The target is a DUF3168 domain-containing protein from Streptomyces. Its site is a face of β-strands bordered by loops, where nonpolar side chains lie among polar and charged ones.

Target sequence: MATEVIAFPDAEALVISYLKPKMGGVTVTTKVPNPRPANGKLIKVTRLGGSQLRLNADSPLLAFECWGSTTVEASELCRLARAYVTAMAGEKVNGTWVYKVREVGGPAFFPDPDSDSPRYQFSVAIDMKGVAL

Starting design, a 92-residue minibinder: HHHYYYYYYNYQDEQKLREYMQQIRRRLKATRRALKRAKSKKSKKSKSSKKGKKSKKSRRNRREIRRLKHDLKNLRKELKYLKSELAKLSRH

The two are predicted to dock like this:
Amino acid sequence: MATEVIAFPDAEALVISYLKPKMGGVTVTTKVPNPRPANGKLIKVTRLGGSQLRLNADSPLLAFECWGSTTVEASELCRLARAYVTAMAGEKVNGTWVYKVREVGGPAFFPDPDSDSPRYQFSVAIDMKGVAL
Amino acid sequence: HHHYYYYYYNYQDEQKLREYMQQIRRRLKATRRALKRAKSKKSKKSKSSKKGKKSKKSRRNRREIRRLKHDLKNLRKELKYLKSELAKLSRH
């Protein structure tokens, strides 16, 4: 039996392409830039793994680290990013159907004990459709 | 030709997951300590005025305790999920 070649998009790139236009003035990236953004607003997206759900569905696990100049600002960024990411469910994002967004870790305060910029984090598993090549 | 998309064991993926889990563990410890401190402040209530300033301070402390309990619960759930994901990577 011939098996279709199924490709899954780069989940980090997909989510960044979705978030960037919605979060003006916020750097959304996979690697913390050096120097950091002048306005102190930064979101780092990291794929931590995730399991294939079935033949043509993937469930990448993504973490979102959100920095701001103040604790309030970091919390606001984190909550806004979470809201937009959650809204991907049931949508076609850059040609990819997103079935579900399942919260794995809700927004949590992650201060650096050495007085680095305030940071909040959340994590989700995003169920998405593969594409036959 | 056709073939299935697979998740394969990847040393780099496992390392990223372990590093993130270590951050979660550190945050858990810090959150437990903060909750303990916040509860201590509640039991050492001031004997001062029964006016609104006392009421505002007490309300802020109760909100802080609720927030910390919420954070702690979320971090525990997250760590449990991450441990399950790590076990899947280690078996391949």
């Amino acid at each position: 039996m011939a098996t279709e070649v199924i490709a899954f998009p780069d989940a980090e790139a997909l989510v960044i392409s979705y978030l960037k236009p919605k979060m003006g003035g916020v750097t959304v990236t996979t690697k913390v830039p050096n120097p950091r953004p002048a306005n102190g607003k930064l979101i780092k997206v990291t794929r931590l793994g995730g399991s294939q759900l079935r033949l043509n569905a993937d469930s990448p696990l993504l973490a979102f680290e959100c920095w701001g100049s103040t604790t309030v600002e970091a919390s606001e960024l984190c909550r806004l990013a979470r809201a937009y990411v959650t809204a991907m469910a049931g949508e076609k994002v850059n040609g990819t159907w997103v079935y579900k967004v399942r919260e794995v870790g809700g927004p949590a305060f992650f201060p650096d004990p050495d007085s680095d910029s305030p940071r909040y984090q959340f994590s989700v598993a995003i169920d998405m459709k593969g594409v036959a090549l | 030709h056709h073939h299935y998309y697979y998740y394969y064991y990847n040393y780099q993926d496992e390392q990223k997951l372990r590093e993130y889990m270590q951050q979660i563990r550190r945050r858990l410890k810090a959150t437990r300590r903060a909750l303990k401190r916040a509860k201590s402040k509640k039991s050492k209530k001031s004997k001062s005025s029964k006016k609104g300033k006392k009421s505002k301070k007490s309300r802020r402390n109760r909100r802080e305790i609720r927030r910390l309990k919420h954070d702690l619960k979320n971090l525990r759930k997250e760590l449990k999920y991450l441990k399950s994901e790590l076990a899947k990577l280690s078996r391949h």

Every structure and every verdict on binding here comes from computation, not experiment.

The binder lays two helices across the site. On helix 1, Leu17 and Tyr20 meet target Leu48, while Gln23, Ile24 and Arg27 gather around target Phe110. On helix 2, Leu75 also reaches Phe110, and Glu78 and Tyr81 lie over target Val104. Each mutant carries binder substitutions made in the running best, initially this design, and is compared with it.

His3Arg, in the N-terminal loop, is computed to be neutral. The histidine rests against target Val5, whereas the arginine forms a salt bridge with target Glu4. Neighboring binder tyrosines gain contacts, but Tyr20 loses its hydrogen bond to target Gln121, so gains and losses may cancel. The substitution is not kept.

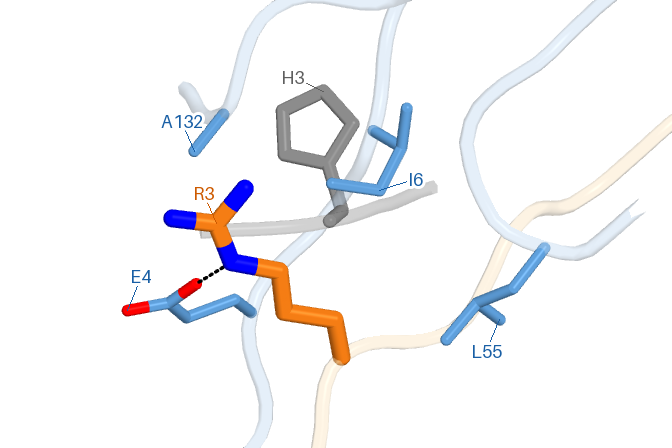
His3Arg near target Glu4, Ile6 and Leu55, with the old binder laid onto the new pose, the old side chain gray, the new one orange and target residues blue. The close-ups each come from a single predicted structure, whose polar contacts are dashed; only those that persist from model to model count as bonds in the text.

Tyr4Lys/Lys16Arg/Leu75Ser/Glu78Arg is computed to be unfavorable. It replaces side chains that meet target Leu55 and Phe110, along with the glutamate that hydrogen-bonds to target Ser123. The mutant cannot be placed reliably, so lost packing is only a plausible cause, and no single substitution can be blamed.

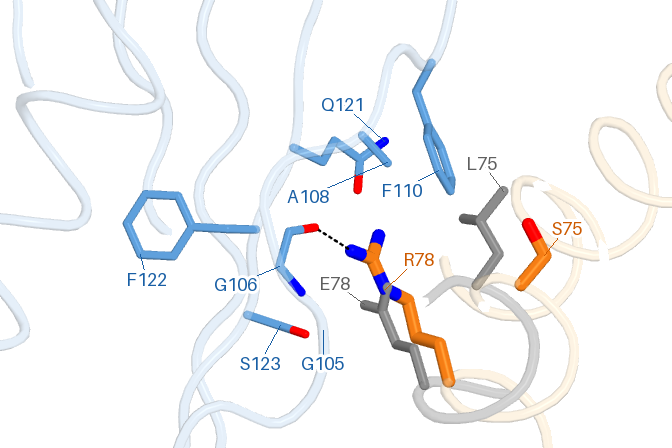
Glu78Arg and Leu75Ser with target Gly105, Phe110 and Ser123.

For Glu78His, on helix 2, the computed result is essentially unchanged. Although the binder shifts, histidine does what glutamate did, lying against target Val104 and Gly105 and hydrogen-bonding to Ser123. A negative charge therefore seems dispensable here. The running best retains Glu78.

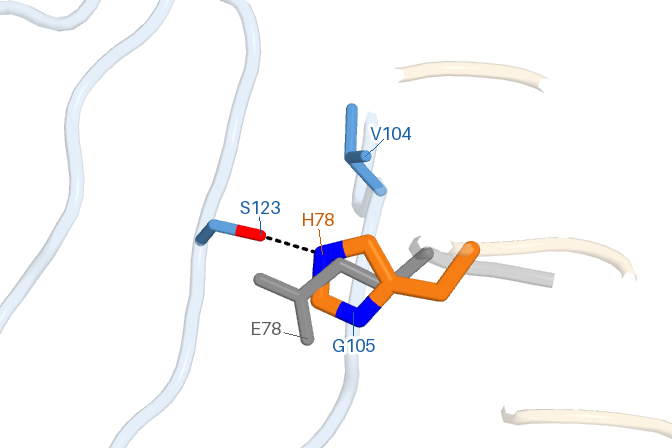
Glu78His beside target Val104, Gly105 and Ser123.

Computation finds Tyr20His/Arg67Lys/Asp71Ala/Glu85Phe strongly unfavorable. Of the original residues, only Tyr20 is well engaged, covering target Leu48 and Ala63 and bonding to Gln121. A smaller, more polar ring may cover this patch poorly, but the other substitutions and the lack of a dependable pose leave that uncertain.

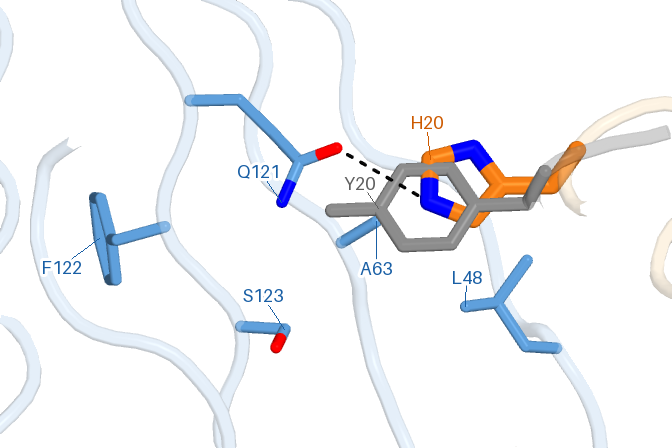
Tyr20His with target Leu48, Ala63 and Gln121.

Gln23Ser makes little computed difference and is set aside. Serine on helix 1 still touches target Phe110 but gives up glutamine's hydrogen bond to target Arg119, which suggests that this bond contributes little.

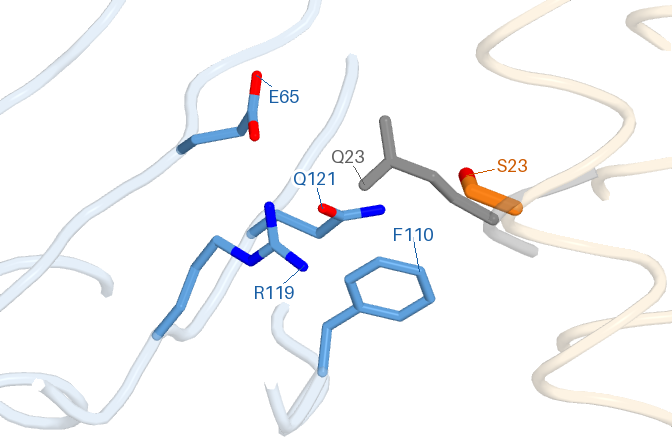
Gln23Ser near target Glu65, Phe110 and Arg119.

Glu78Ile is computed to be unfavorable. Isoleucine cannot make the side-chain hydrogen bond to target Ser123 that glutamate and histidine share, and its β-branching suits a helix less well. Its contacts cannot be assigned, but the comparison suggests that this position prefers a polar group.

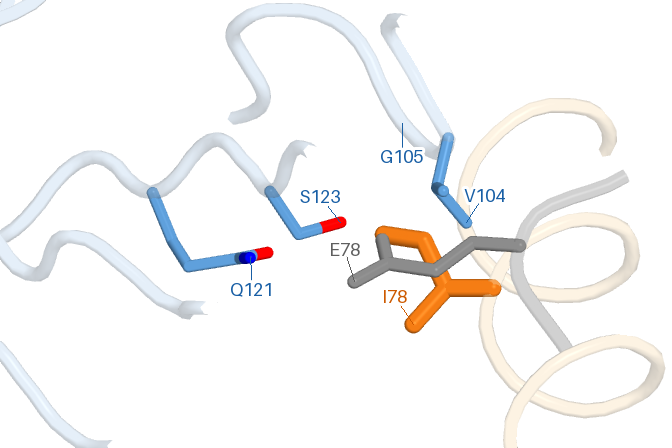
Glu78Ile with target Val104, Gly105 and Ser123.

With Tyr6Glu/Tyr7Leu/Leu17Ala/Leu75Gln, the computed effect is unfavorable. The two loop tyrosines have little hold on the target, whereas the replaced leucines lie against target Leu48 and Phe110. Shortening one leucine and making the other polar may erode nonpolar contact, though no trustworthy arrangement emerges to confirm it.

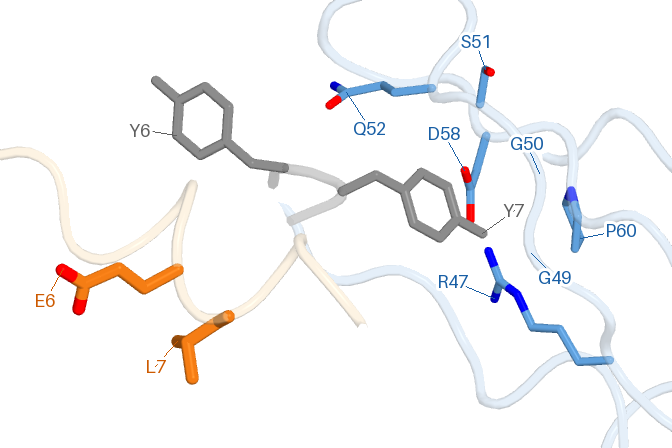
Tyr7Leu and Tyr6Glu, laid onto the earlier design's pose, near target Arg47, Gly50 and Gln52.

Tyr7Ser/Leu17Asn/Glu78Arg/Tyr81Ile is also computed to be unfavorable. It alters the binder's partners for target Leu48, Ser123, Leu61 and Val104 all at once. The mutant's placement is uncertain, and the effects on the two helices cannot be separated.

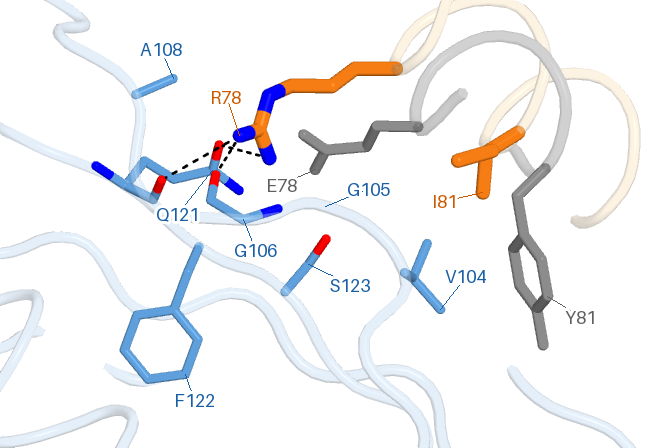
Glu78Arg and Tyr81Ile with target Val104, Gly105 and Ser123.

Tyr6Pro is neutral in the computation and is not adopted. The tyrosine only grazes target Gln52, and proline makes no lasting contact. The binder shifts, but this loop side chain apparently has little to lose.

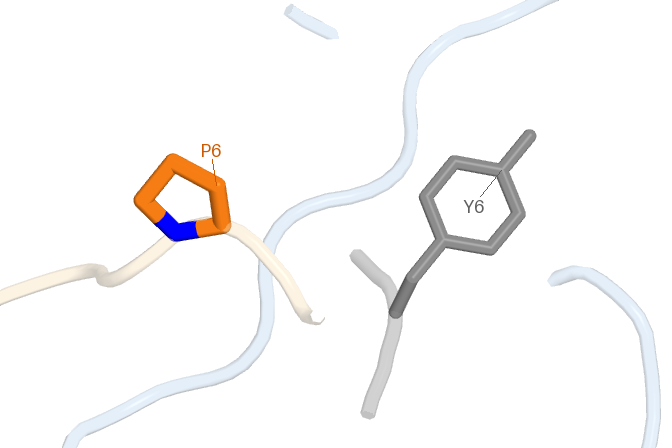
Tyr6Pro, with the old binder laid onto the new pose and no target residue near enough to draw.

Tyr6Trp/Tyr7Phe/Leu17Tyr/Tyr20Ser is computed to be strongly unfavorable. Serine removes the ring lying over target Leu48 and Ala63, while tyrosine adds bulk at the neighboring Leu48 contact. With no reliable pose the cause remains open, although this is another large setback that includes a smaller residue at binder position 20.

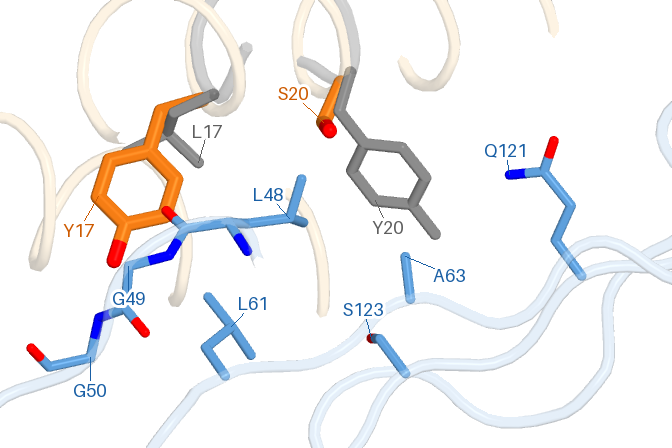
Tyr20Ser and Leu17Tyr, laid onto the earlier design's pose, with target Leu48, Leu61 and Ala63.

Lys16Arg leaves the computed standing about level. The lysine on helix 1 skims target Thr46, Arg47 and Leu48, whereas arginine forms a salt bridge with target Glu12. Surface ion pairs often barely repay the cost of shedding water, which may apply here. The starting design remains the running best.

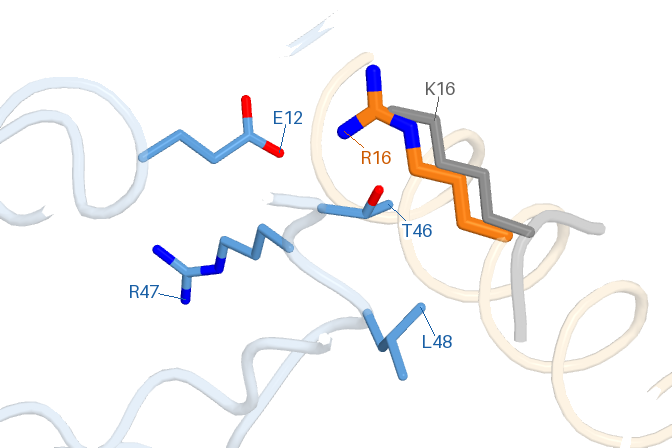
Lys16Arg near target Glu12, Thr46, Arg47 and Leu48.

Gln23Trp comes out of the computation as unfavorable. Glutamine fits beside target Phe110 and Arg119, and the smaller serine is tolerated, so losing the hydrogen bond is an unlikely explanation. The rigid indole may be too bulky here, though its position cannot be established.

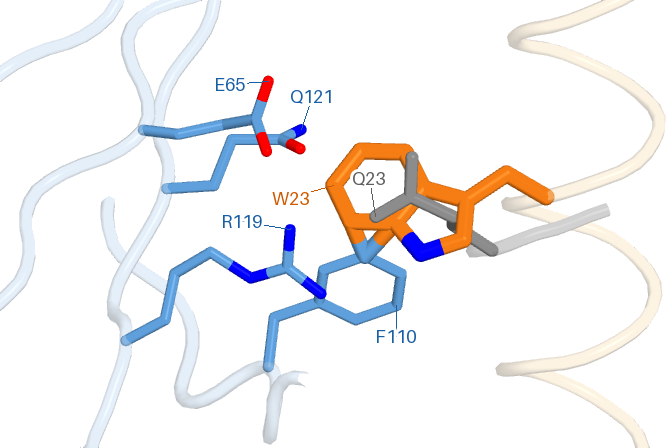
Gln23Trp with target Glu65, Phe110 and Arg119.

Tyr20Trp is computed to be strongly favorable and becomes the running best. Tryptophan keeps the contacts with target Leu48 and Ala63, exchanges the hydrogen bond to Gln121 for packing, and extends to Glu65 and Phe110. The broader ring probably succeeds by spanning the target's strands and adjoining loop. Helix 2 also engages further, with binder Asp71 meeting target Ala108 and binder Asn74 meeting target Gly106.

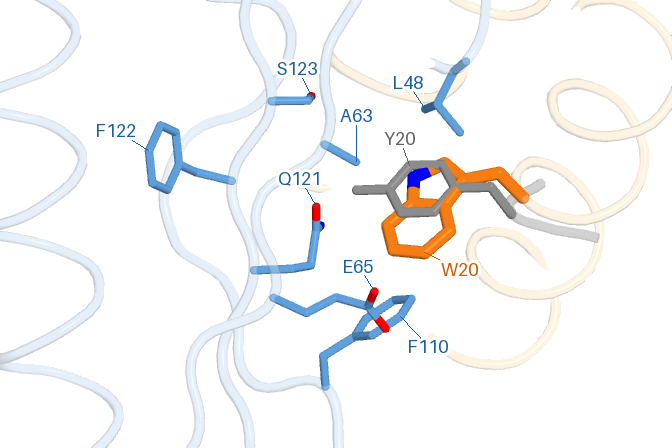
Tyr20Trp among target Leu48, Ala63, Glu65, Phe110 and Gln121.

On this background, Tyr4Phe/Tyr6His/Gln23Tyr/Leu75Met is computed to be strongly unfavorable. Beforehand, binder Tyr6, Gln23 and Leu75 touch target Gln52, Phe110 and Ala108, respectively; afterward, no convincing complex is found. An aromatic ring at position 23 recalls Gln23Trp, but its effect is not isolated.

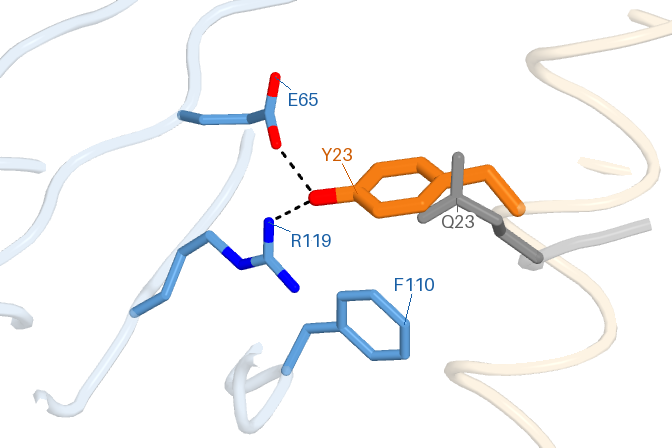
Gln23Tyr near target Glu65, Phe110 and Arg119.

The computed effect of Lys16Ser/Asp71Asn/Tyr81Phe/Glu85Gln is strongly unfavorable as well. Phenylalanine preserves Tyr81's packing against target Leu61 and Val104 but cannot make its hydrogen bond to target Arg102. The binder moves, positions 71 and 75 leave target Ala108, Gln23 leaves target Phe110, and Lys77 loses a salt bridge with target Glu103. Mostly conservative changes thus appear able, together, to unseat contacts on both helices.

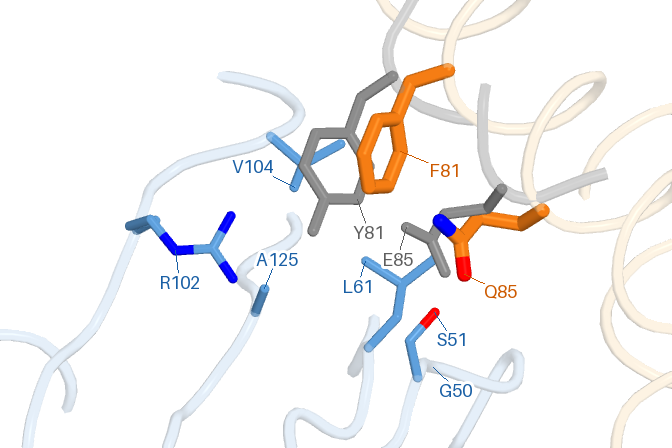
Tyr81Phe and Glu85Gln with target Ser51, Leu61, Arg102 and Val104.

Gln23Arg/Arg27Ala/Asp71Ser/Leu75Asn is computed to be favorable, and all four substitutions join Trp20 in the running best. Arg23 stays against target Phe110 and adds a salt bridge with target Glu65, despite the like charge of target Arg119 nearby. Ala27 still touches Phe110 but surrenders arginine's hydrogen bond to the backbone of target Phe109. Ser71 and Asn75, whose predecessors simply rested against target Ala108, now both bond to that backbone.

Short polar side chains plausibly suit a loop whose peptide groups are available for bonding. However, the pose shifts, binder Leu68 gains contact with Phe109 and binder Ile24 loses Phe110, so the credit belongs to the set.

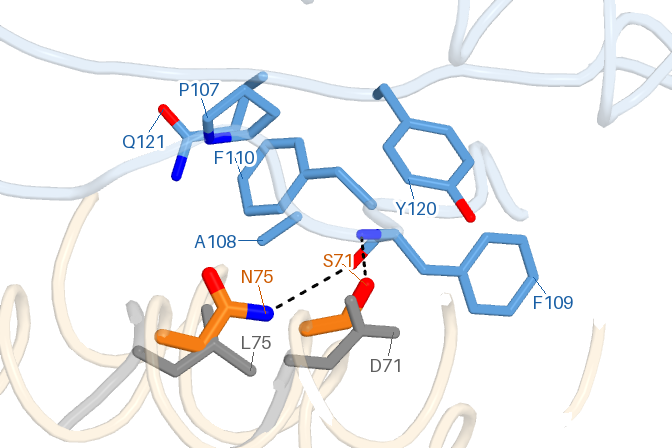
Asp71Ser and Leu75Asn beside target Ala108, Phe109 and Phe110.

Tyr4His/Tyr9Trp/Arg23Met/Glu78Arg is computed to be unfavorable. Trp9 loses the tyrosine's hydrogen bonds to target Arg47 and the Gly50 backbone. Met23 keeps target Phe110 but cannot pair with Glu65, and Arg78 bonds to target Gln121 where glutamate held both Gln121 and Ser123. These polar losses probably outweigh the packing regained by binder Trp20 and Ile24.

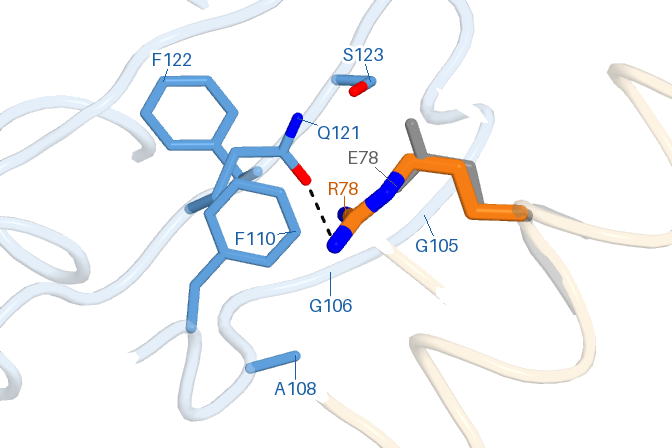
Glu78Arg with target Phe110, Gln121 and Ser123.

Lys88Arg is computed to be neutral and is not retained. Near the end of helix 2, lysine has no persistent partner, while arginine reaches target Ser51. This peripheral hydrogen bond seems to add little.

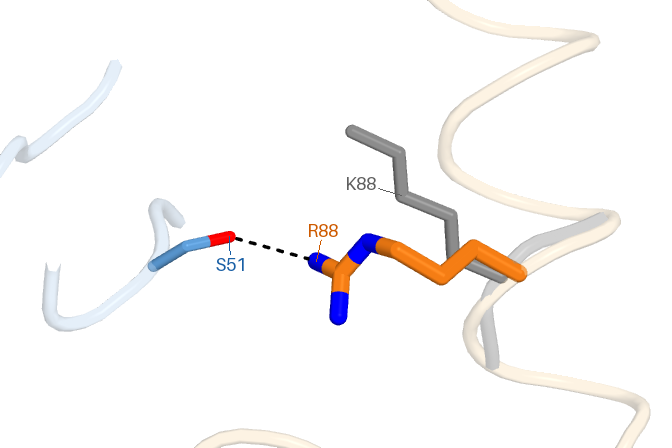
Lys88Arg beside target Ser51.

The best design overall is Tyr20Trp/Gln23Arg/Arg27Ala/Asp71Ser/Leu75Asn, computed to be far more favorable than the start, with a confidently predicted interface.

Final sequence: HHHYYYYYYNYQDEQKLREWMQRIRRALKATRRALKRAKSKKSKKSKSSKKGKKSKKSRRNRREIRRLKHSLKNNRKELKYLKSELAKLSRH

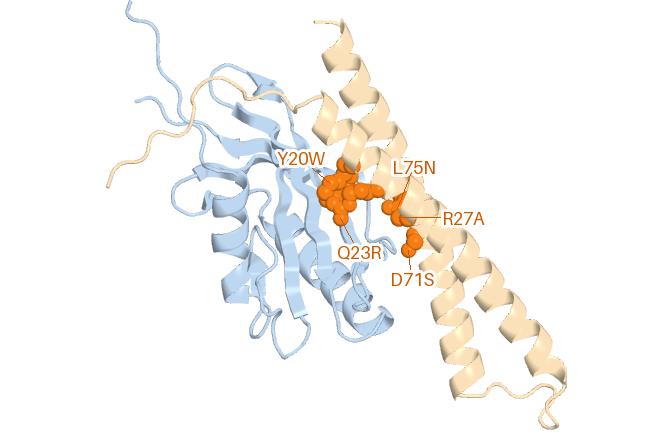
The whole final complex, with the target pale blue, the binder pale orange and side chains that differ from the start as orange spheres.

The predictions favor, most clearly, a broad aromatic side chain at binder position 20, with tryptophan covering target Leu48, Ala63 and Phe110. As a group, they favor arginine at 23 facing target Glu65, alanine at 27, and short polar residues at 71 and 75 for the backbone of target Phe109. Position 78 appears to need a hydrogen-bonding partner for target Ser123, such as glutamate or histidine. The best design also keeps Tyr81 over target Leu61 and Val104, and Tyr9 bonded to target Arg47.

The predictions disfavor tryptophan at 23 and isoleucine at 78. Less certainly, because they occur only in combinations, smaller residues at 20, tyrosine at 23, arginine at 78 and replacements of binder Leu17 are also worth avoiding. Extra arginine contacts at positions 3, 16 and 88 bring no predicted gain in binding.